Biochemist: The target is an ArsR family transcriptional regulator from Betaproteobacteria: MSIARRIAEADRRRAILAALSISAAYTLPERALRAQVEGIGYALSLDVLRADIAWLAEIGLVERAEMDDVSLTDRGLDIVLGRAQVPGVRRPEPGEL

The starting antibody Fv, numbered sequentially along each chain, is: VH: QVQLQESGPGLVKPSETLSLTCTVSGFSVDTYFSHWVRQAPGKGLEWLGVIYKEDFIVYNTPFTSRLTISVDTSKNQFSLKLSSVTAADTAVYYCARSYAGAFDHWGQGTLVTVSS VL: EIVLTQSPDFQSVTPKEKVTITCRASQSVRRRLHWYQQKPDQSPKLLIKHASTLQSGIPSRFSGSGSGTDFTLTINSLEAEDAATYYCQQNYSLQQTFGQGTKLEIK

The two are predicted to dock like this:
């Protein structure tokens, strides 16, 4: 198992949550979410984004609506703000919040 | 079709380690969250923990010092070890997978008895 | 820890009656609440996911409702084969929990 892969996944998952946290109603369609995450430096395919969304949804940090909308949950916001932590999502670095 | 099957010894002596393996078929153990759940005779269901790939693992809090869950992708299996067992650990042990948070497929369960 | 409390613990029921089982969470679990049926000597079977979504292959006499802290499983016209123990489960928290169970028996 590559440590670099685990770090990259955790970092990317945080970037997804952060993008949702600054969006209206904490919600973005999939393609807009991908564009936001790419705009902050994370190149990812739609398939990789969907896998990350599925992972985040499984543990209750995001929710999916019927369309392609992805919404941040209250628990997901707590992770972004550093009020809670979960394995597999990068913690905020000092000064980042 | 999707199947999960528990295997391992049905009798374990007190203070020793209970060890079980879940063999899955019809899906890859790498693509779903994999869980262990147990049920003491005549009692309710108790969630023990979850694993996703090698590095996302959550244990039910009272078990954190005794429980190890692991995955072997090459064999399409995941495993449970529970150390320092007592009679209170006598139960039917189930493996299960979740999809979107619900346990949609379960193994048949295996009774493990802790007895001298 | 999110505690799920089911009511009643036990109910003896007559076929064709409407049966209601409740699950109350100690804090909001939003809609991340699922229902399972377990017959004697069998594994649990998923009935309802996400509070109200019927699992594929489950008869339409089963339904679920609720959000937040109060949830209900309903069997609209009980059949003899519905004699079983029913559990609710939440996955809002990483620490997942089950209710204590509700046993239904046929009178």
């Amino acid at each position: 198992m590559s440590i670099a892969r685990r770090i990259a996944e955790a970092d990317r998952r945080r970037a997804i949550l952060a993008a949702l946290s600054i969006s209206a109603a904490y919600t973005l369609p999939e393609r807009a979410l991908r564009a936001q995450v790419e705009g902050i430096g994370y190149a990812l395919s739609l398939d990789v984004l969907r896998a990350d969304i599925a992972w985040l949804a499984e543990i209750g940090l995001v929710e999916r609506a019927e369309m392609d909308d992805v919404s941040l949950t209250d628990r997901g916001l707590d992770i972004v703000l550093g009020r809670a932590q979960v394995p597999g999502v990068r913690r905020p670095e000092p000064g980042e919040l | 079709q999707v199947q999960l099957q528990e295997s391992g010894p049905g009798l374990v002596k007190p203070s020793e380690t209970l060890s079980l393996t879940c063999t899955v078929s019809g899906f890859s153990v790498d693509t779903y969250f994999s869980h262990w759940v147990r049920q003491a005779p005549g009692k309710g269901l108790e969630w023990l923990g979850v694993i996703y790939k090698e590095d996302f693992i959550v244990y039910n809090t009272p078990f954190t010092s005794r429980l190890t869950i692991s995955v072997d992708t090459s064999k399409n299996q995941f495993s449970l070890k529970l150390s320092s067992v007592t009679a209170a650990d006598t139960a039917v042990y189930y493996c299960a997978r979740s999809y979107a948070g619900a346990f949609d497929h379960w193994g048949q369960g295996t009774l493990v008895t802790v007895s001298s | 820890e999110i505690v799920l409390t089911q009511s009643p613990d036990f109910q003896s029921v007559t076929p064709k009656e409407k049966v209601t089982i409740t699950c109350r969470a100690s804090q909001s679990v939003r809609r991340r609440l699922h229902w399972y049926q377990q017959k004697p000597d069998q594994s649990p079977k998923l009935l309802i996911k996400h509070a109200s979504t019927l699992q594929s292959g489950i008869p339409s006499r089963f339904s679920g409702s609720g959000s937040g802290t109060d949830f209900t499983l309903t069997i609209n016209s009980l059949e003899a084969e519905d004699a079983a123990t029913y559990y609710c489960q939440q996955n809002y928290s990483l620490q997942q929990t089950f209710g204590q169970g509700t046993k239904l028996e046929i009178k």

Structural biologist: All structures and outcomes here are computed predictions, with no binding measurements behind them.

Biochemist: For binding to the target, is VH G101F an upgrade or a downgrade?

Structural biologist: A large predicted downgrade. In the parent, our best design so far, this CDR-H3 glycine makes a backbone hydrogen bond to E58 on a target helix. With phenylalanine, the binder cannot be placed reliably, perhaps because the ring has no room.

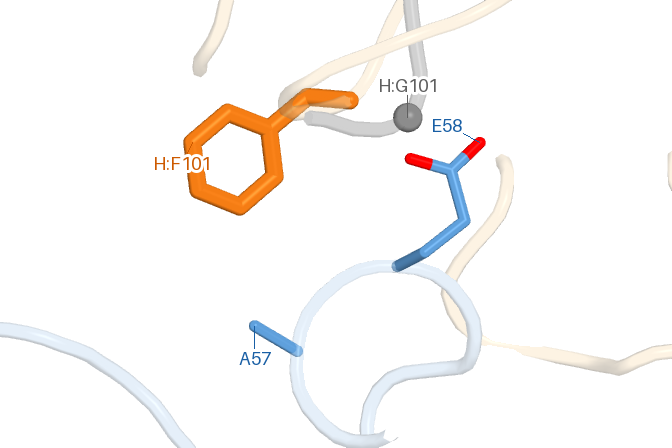
VH G101F overlaid on the parent's pose near target A57 and E58, with the old residue gray, the new one orange and the target's blue. Each close-up shows one of several predicted models, with close polar atoms joined by dashes; the text counts only contacts that most of the models share.

Biochemist: Does VH G101K make the association less stable?

Structural biologist: Yes, it is predicted to be less stable. Lysine could in principle pair with target E58, but no dependable binding arrangement emerges. A complementary charge apparently cannot replace what glycine offers.

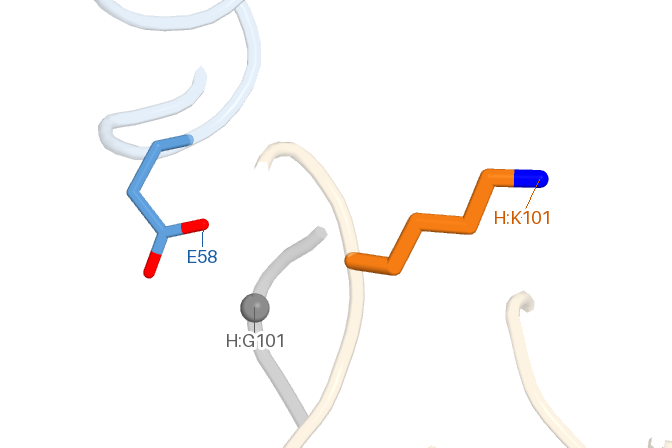
VH G101K beside target E58.

Biochemist: Is VL Y92R a poorer binder than the parent?

Structural biologist: No, it is modelled as equivalent, so the parent stays. The CDR-L3 tyrosine rests against target R75 and hydrogen-bonds to it through the backbone, whereas arginine finds no lasting partner. Other contacts come and go, and gains such as VH Y99 and A100 meeting target A54 may offset the losses.

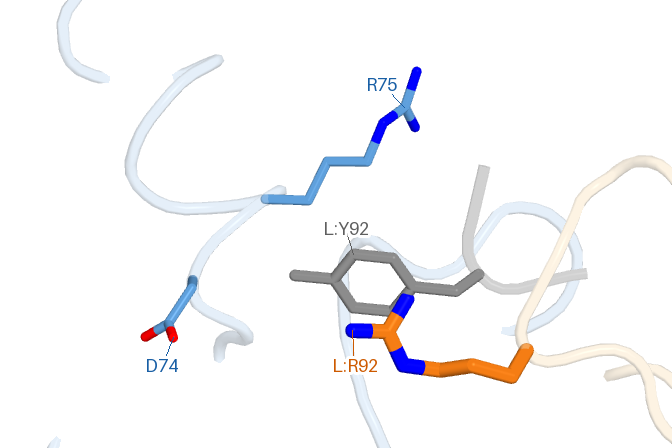
VL Y92R with target D74 and R75.

Biochemist: With VH K53R, does the binder become less sticky?

Structural biologist: No, it is predicted to be stickier, and this becomes the parent. The CDR-H2 lysine sits near target R5, another positive charge. Arginine touches target M1 and forms a salt bridge with target E9, which plausibly outweighs its own proximity to target R13.

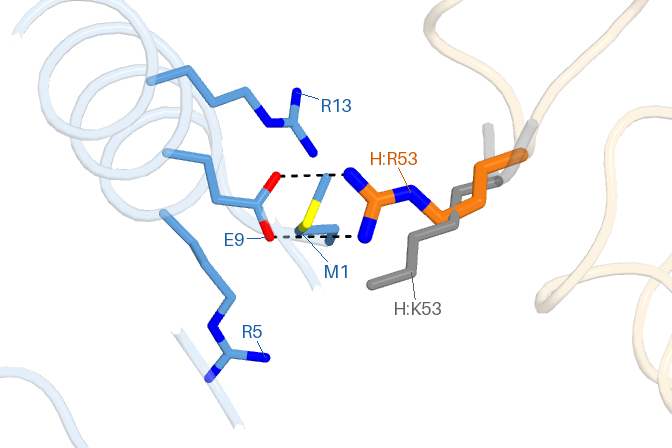
VH K53R among target M1, R5, E9 and R13.

Biochemist: Is VL R30T an upgrade or a downgrade?

Structural biologist: A computed downgrade. The CDR-L1 arginine forms salt bridges with target E63 and D74, while threonine makes no persistent contact, probably for lack of reach. VL R32 also loses its hydrogen bond to the target E58 backbone.

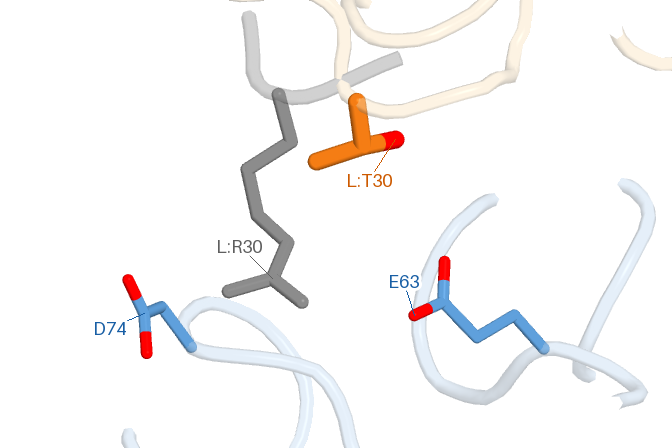
VL R30T near target E63 and D74.

Biochemist: Does VL R32L destabilize the association?

Structural biologist: No, the modelled association is far more stable, and the mutation is carried forward. This CDR-L1 arginine hydrogen-bonds to the backbone of target A57 and E58 and lies against target G60. Leucine gives up those bonds and nestles against target G60 and E63. The binder shifts, bringing VH Y99 and A100 onto target A54. A compact nonpolar side chain may let the whole interface seat better.

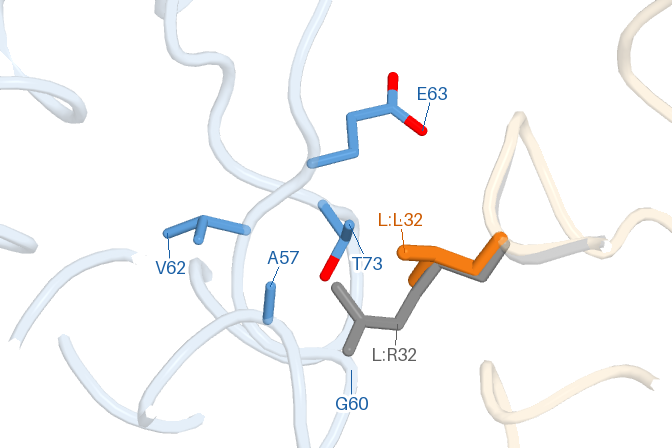
VL R32L near target A57, G60, V62, E63 and T73, with the old binder overlaid on the new pose.

Biochemist: Do VH R53K and VL R30L together make a poorer binder?

Structural biologist: Yes, a poorer one is predicted. VH K53 still touches target M1 but lacks the salt bridge to target E9. VL L30 stays against target E63 and T73, but loses arginine's salt bridge to the former and its hydrogen bond to the target L72 backbone. Both mutations remove polar links, and this trial cannot divide the blame.

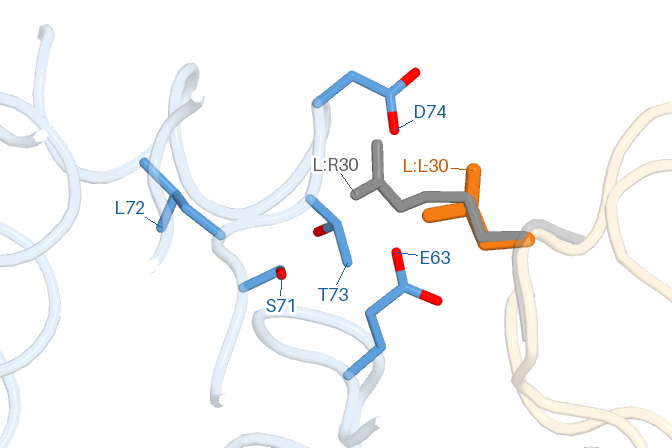
VL R30L with target E63, L72, T73 and D74.

Biochemist: With VL R30Q and VL Q96W, is the binder less sticky?

Structural biologist: No, it is expected to be stickier, and both mutations join the parent. VL Q30 keeps contact with target T73 and trades arginine's links to target E63 and L72 for a hydrogen bond to the target D74 backbone. In CDR-L3, VL Q96 has no consistent partner, and tryptophan only grazes target E58. Meanwhile, VL H50 gains contact with target E63 and a hydrogen bond to the target R64 backbone. Neither mutation appears alone, so the credit belongs to the pair.

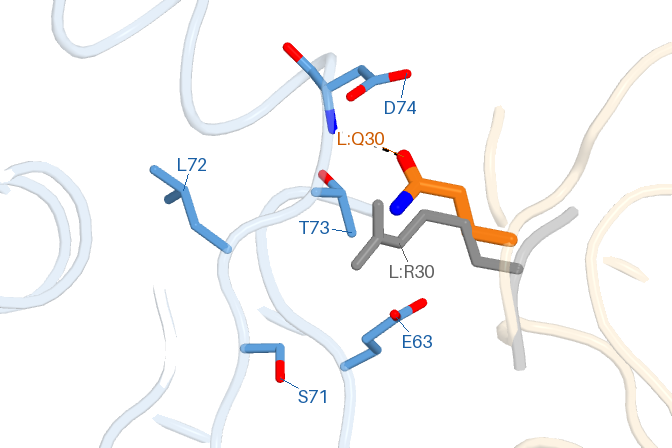
VL R30Q with target E63, L72, T73 and D74.

Biochemist: Is VL L32M an upgrade or a downgrade?

Structural biologist: A large downgrade in the prediction. Methionine touches target G60 and E63 just as leucine does, but VL R31 and H50 lose their hydrogen bonds to the target R64 backbone, and VL H50 leaves target E63. I infer that leucine's branched shape helps position its neighbors, and that being nonpolar is not enough.

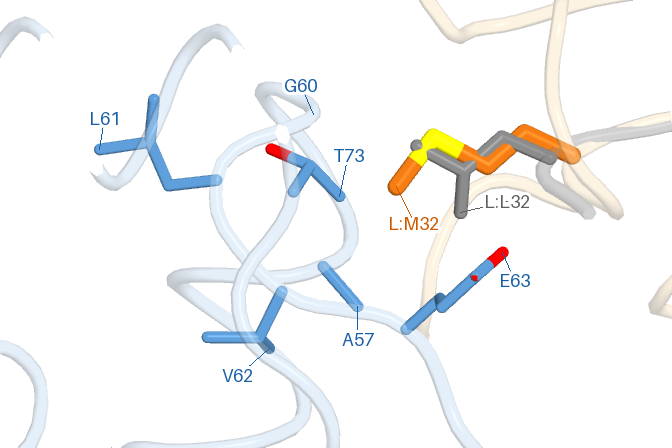
VL L32M among target A57, G60, E63 and T73.

Biochemist: Do VH Y99I and VL H50L make the association less stable?

Structural biologist: Yes, computed stability falls. VH I99 preserves the backbone hydrogen bond to target E58 but loses tyrosine's contact with target A54. In CDR-L2, leucine gives up histidine's hold on target E63 and R64, and its side chain cannot hydrogen-bond. Either mutation, or both, could be responsible.

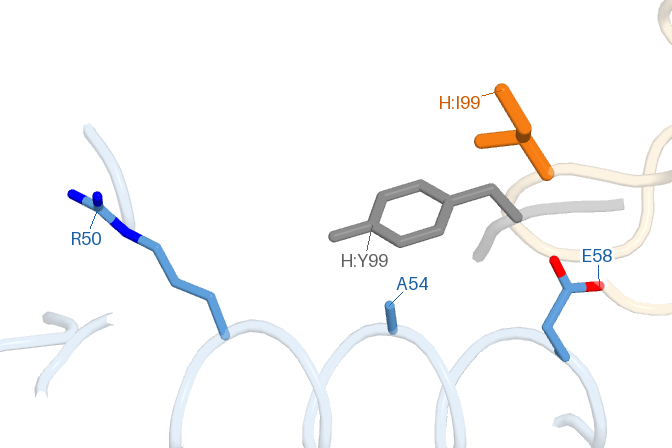
VH Y99I beside target R50, A54 and E58.

Biochemist: Is VH A100K a poorer binder than the parent?

Structural biologist: Yes, it is modelled as poorer. The CDR-H3 alanine sits against target A54. Lysine also reaches target A57 and R64 and adds a backbone hydrogen bond to target E58, but brings its positive charge near target R64. VL R31, L32 and H50 all lose their packing against target E63, so repulsion and disruption probably outweigh the new contacts.

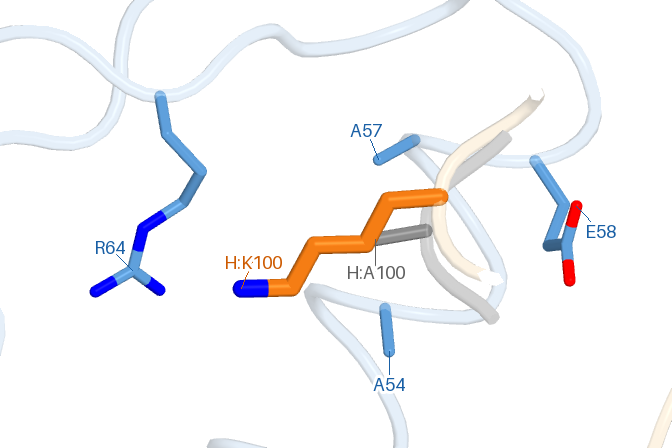
VH A100K with target A54, A57, E58 and R64.

Biochemist: Does VH S98R leave the binder less sticky?

Structural biologist: Yes, far less sticky in the prediction. This CDR-H3 serine hydrogen-bonds to target E58. Arginine forms a salt bridge with that glutamate and bonds to its backbone, but VH Y99 loses its own backbone bond to it. The bulkier residue likely disturbs the loop's fit, despite the attractive charge.

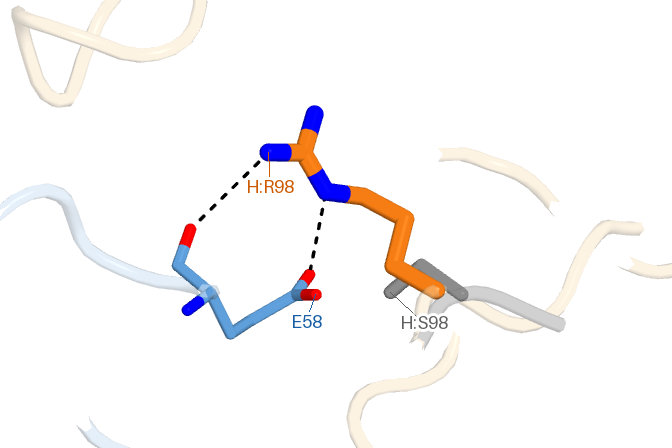
VH S98R beside target E58.

Biochemist: Is VH G101R an upgrade or a downgrade?

Structural biologist: A large predicted downgrade. Where glycine bonds through its backbone to target E58, arginine yields no trustworthy pose, so its contacts are unknown. As with phenylalanine and lysine, crowding is a reasonable guess.

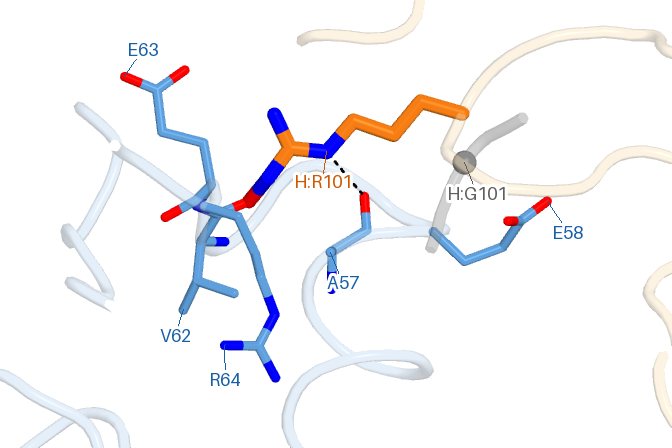
VH G101R near target A57, E58, V62, E63 and R64.

Biochemist: Does VH G101A make the association less stable?

Structural biologist: Yes, modelled stability drops. Alanine keeps the backbone hydrogen bond to target E58 and adds contact with target A57, so the contacts do not explain the loss. Perhaps even a methyl group is too much, or the loop needs glycine's backbone freedom.

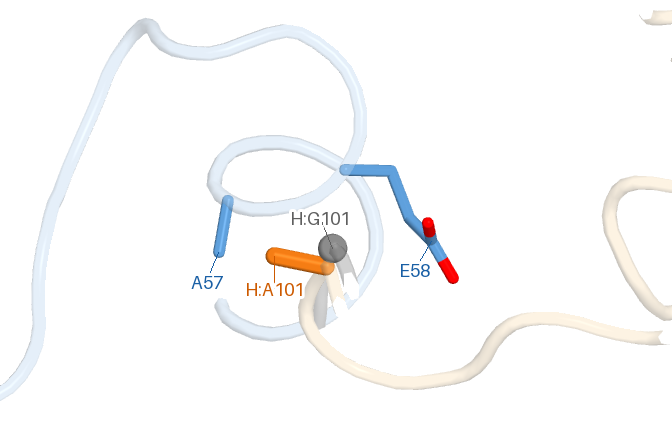
VH G101A with target A57 and E58.

Biochemist: Is VH F33N a poorer binder than the parent?

Structural biologist: Yes, it is predicted to be poorer. The CDR-H1 phenylalanine spans target W55, E58 and I59, while asparagine touches only the glutamate. A small polar side chain seems unable to cover this largely hydrophobic helix face.

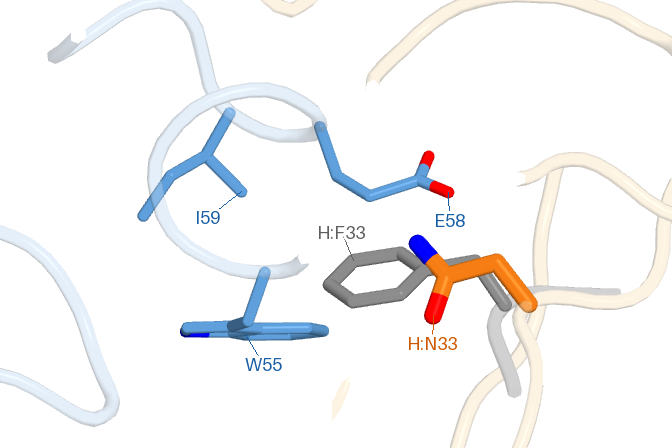
VH F33N with target W55, E58 and I59.

Biochemist: Which design is best overall?

Structural biologist: The one carrying VH K53R with VL R30Q, R32L and Q96W. It is predicted to bind far better than the start, and its interface is modelled with confidence. Its sequence is: VH: QVQLQESGPGLVKPSETLSLTCTVSGFSVDTYFSHWVRQAPGKGLEWLGVIYREDFIVYNTPFTSRLTISVDTSKNQFSLKLSSVTAADTAVYYCARSYAGAFDHWGQGTLVTVSS VL: EIVLTQSPDFQSVTPKEKVTITCRASQSVQRLLHWYQQKPDQSPKLLIKHASTLQSGIPSRFSGSGSGTDFTLTINSLEAEDAATYYCQQNYSLQWTFGQGTKLEIK

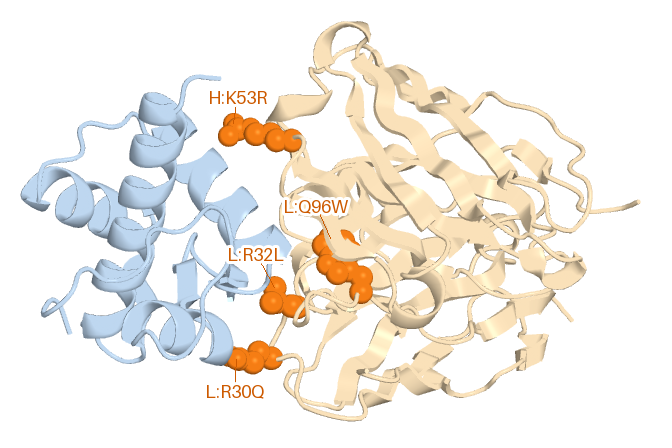
The final complex, with the target pale blue, the binder pale orange and side chains that differ from the start as orange spheres.

Biochemist: What does this target want from a binder?

Structural biologist: The predictions favor a close fit around target E58, with hydrogen bonds from a small VH S98 and the backbones of VH Y99 and G101. Beside it, they favor aromatic and nonpolar cover for target W55 and I59. VH F33 has direct support in that role, while VH Y52, VH F56 and VL L94 make contacts there but are not varied.

At the edges, they favor arginine at VH 53 to reach target E9, and leucine at VL 32 against target G60 and E63. VL Q30 and W96 are favored as a pair, accompanied by VL H50 bonding to the target R64 backbone. VL 92 tolerates either tyrosine or arginine.

They argue against replacing VH G101, putting long positive side chains at VH 98 or 100, or using methionine at VL 32 or threonine at VL 30. On this target, an added contact or salt bridge appears to be a poor trade when it costs neighboring residues their fit.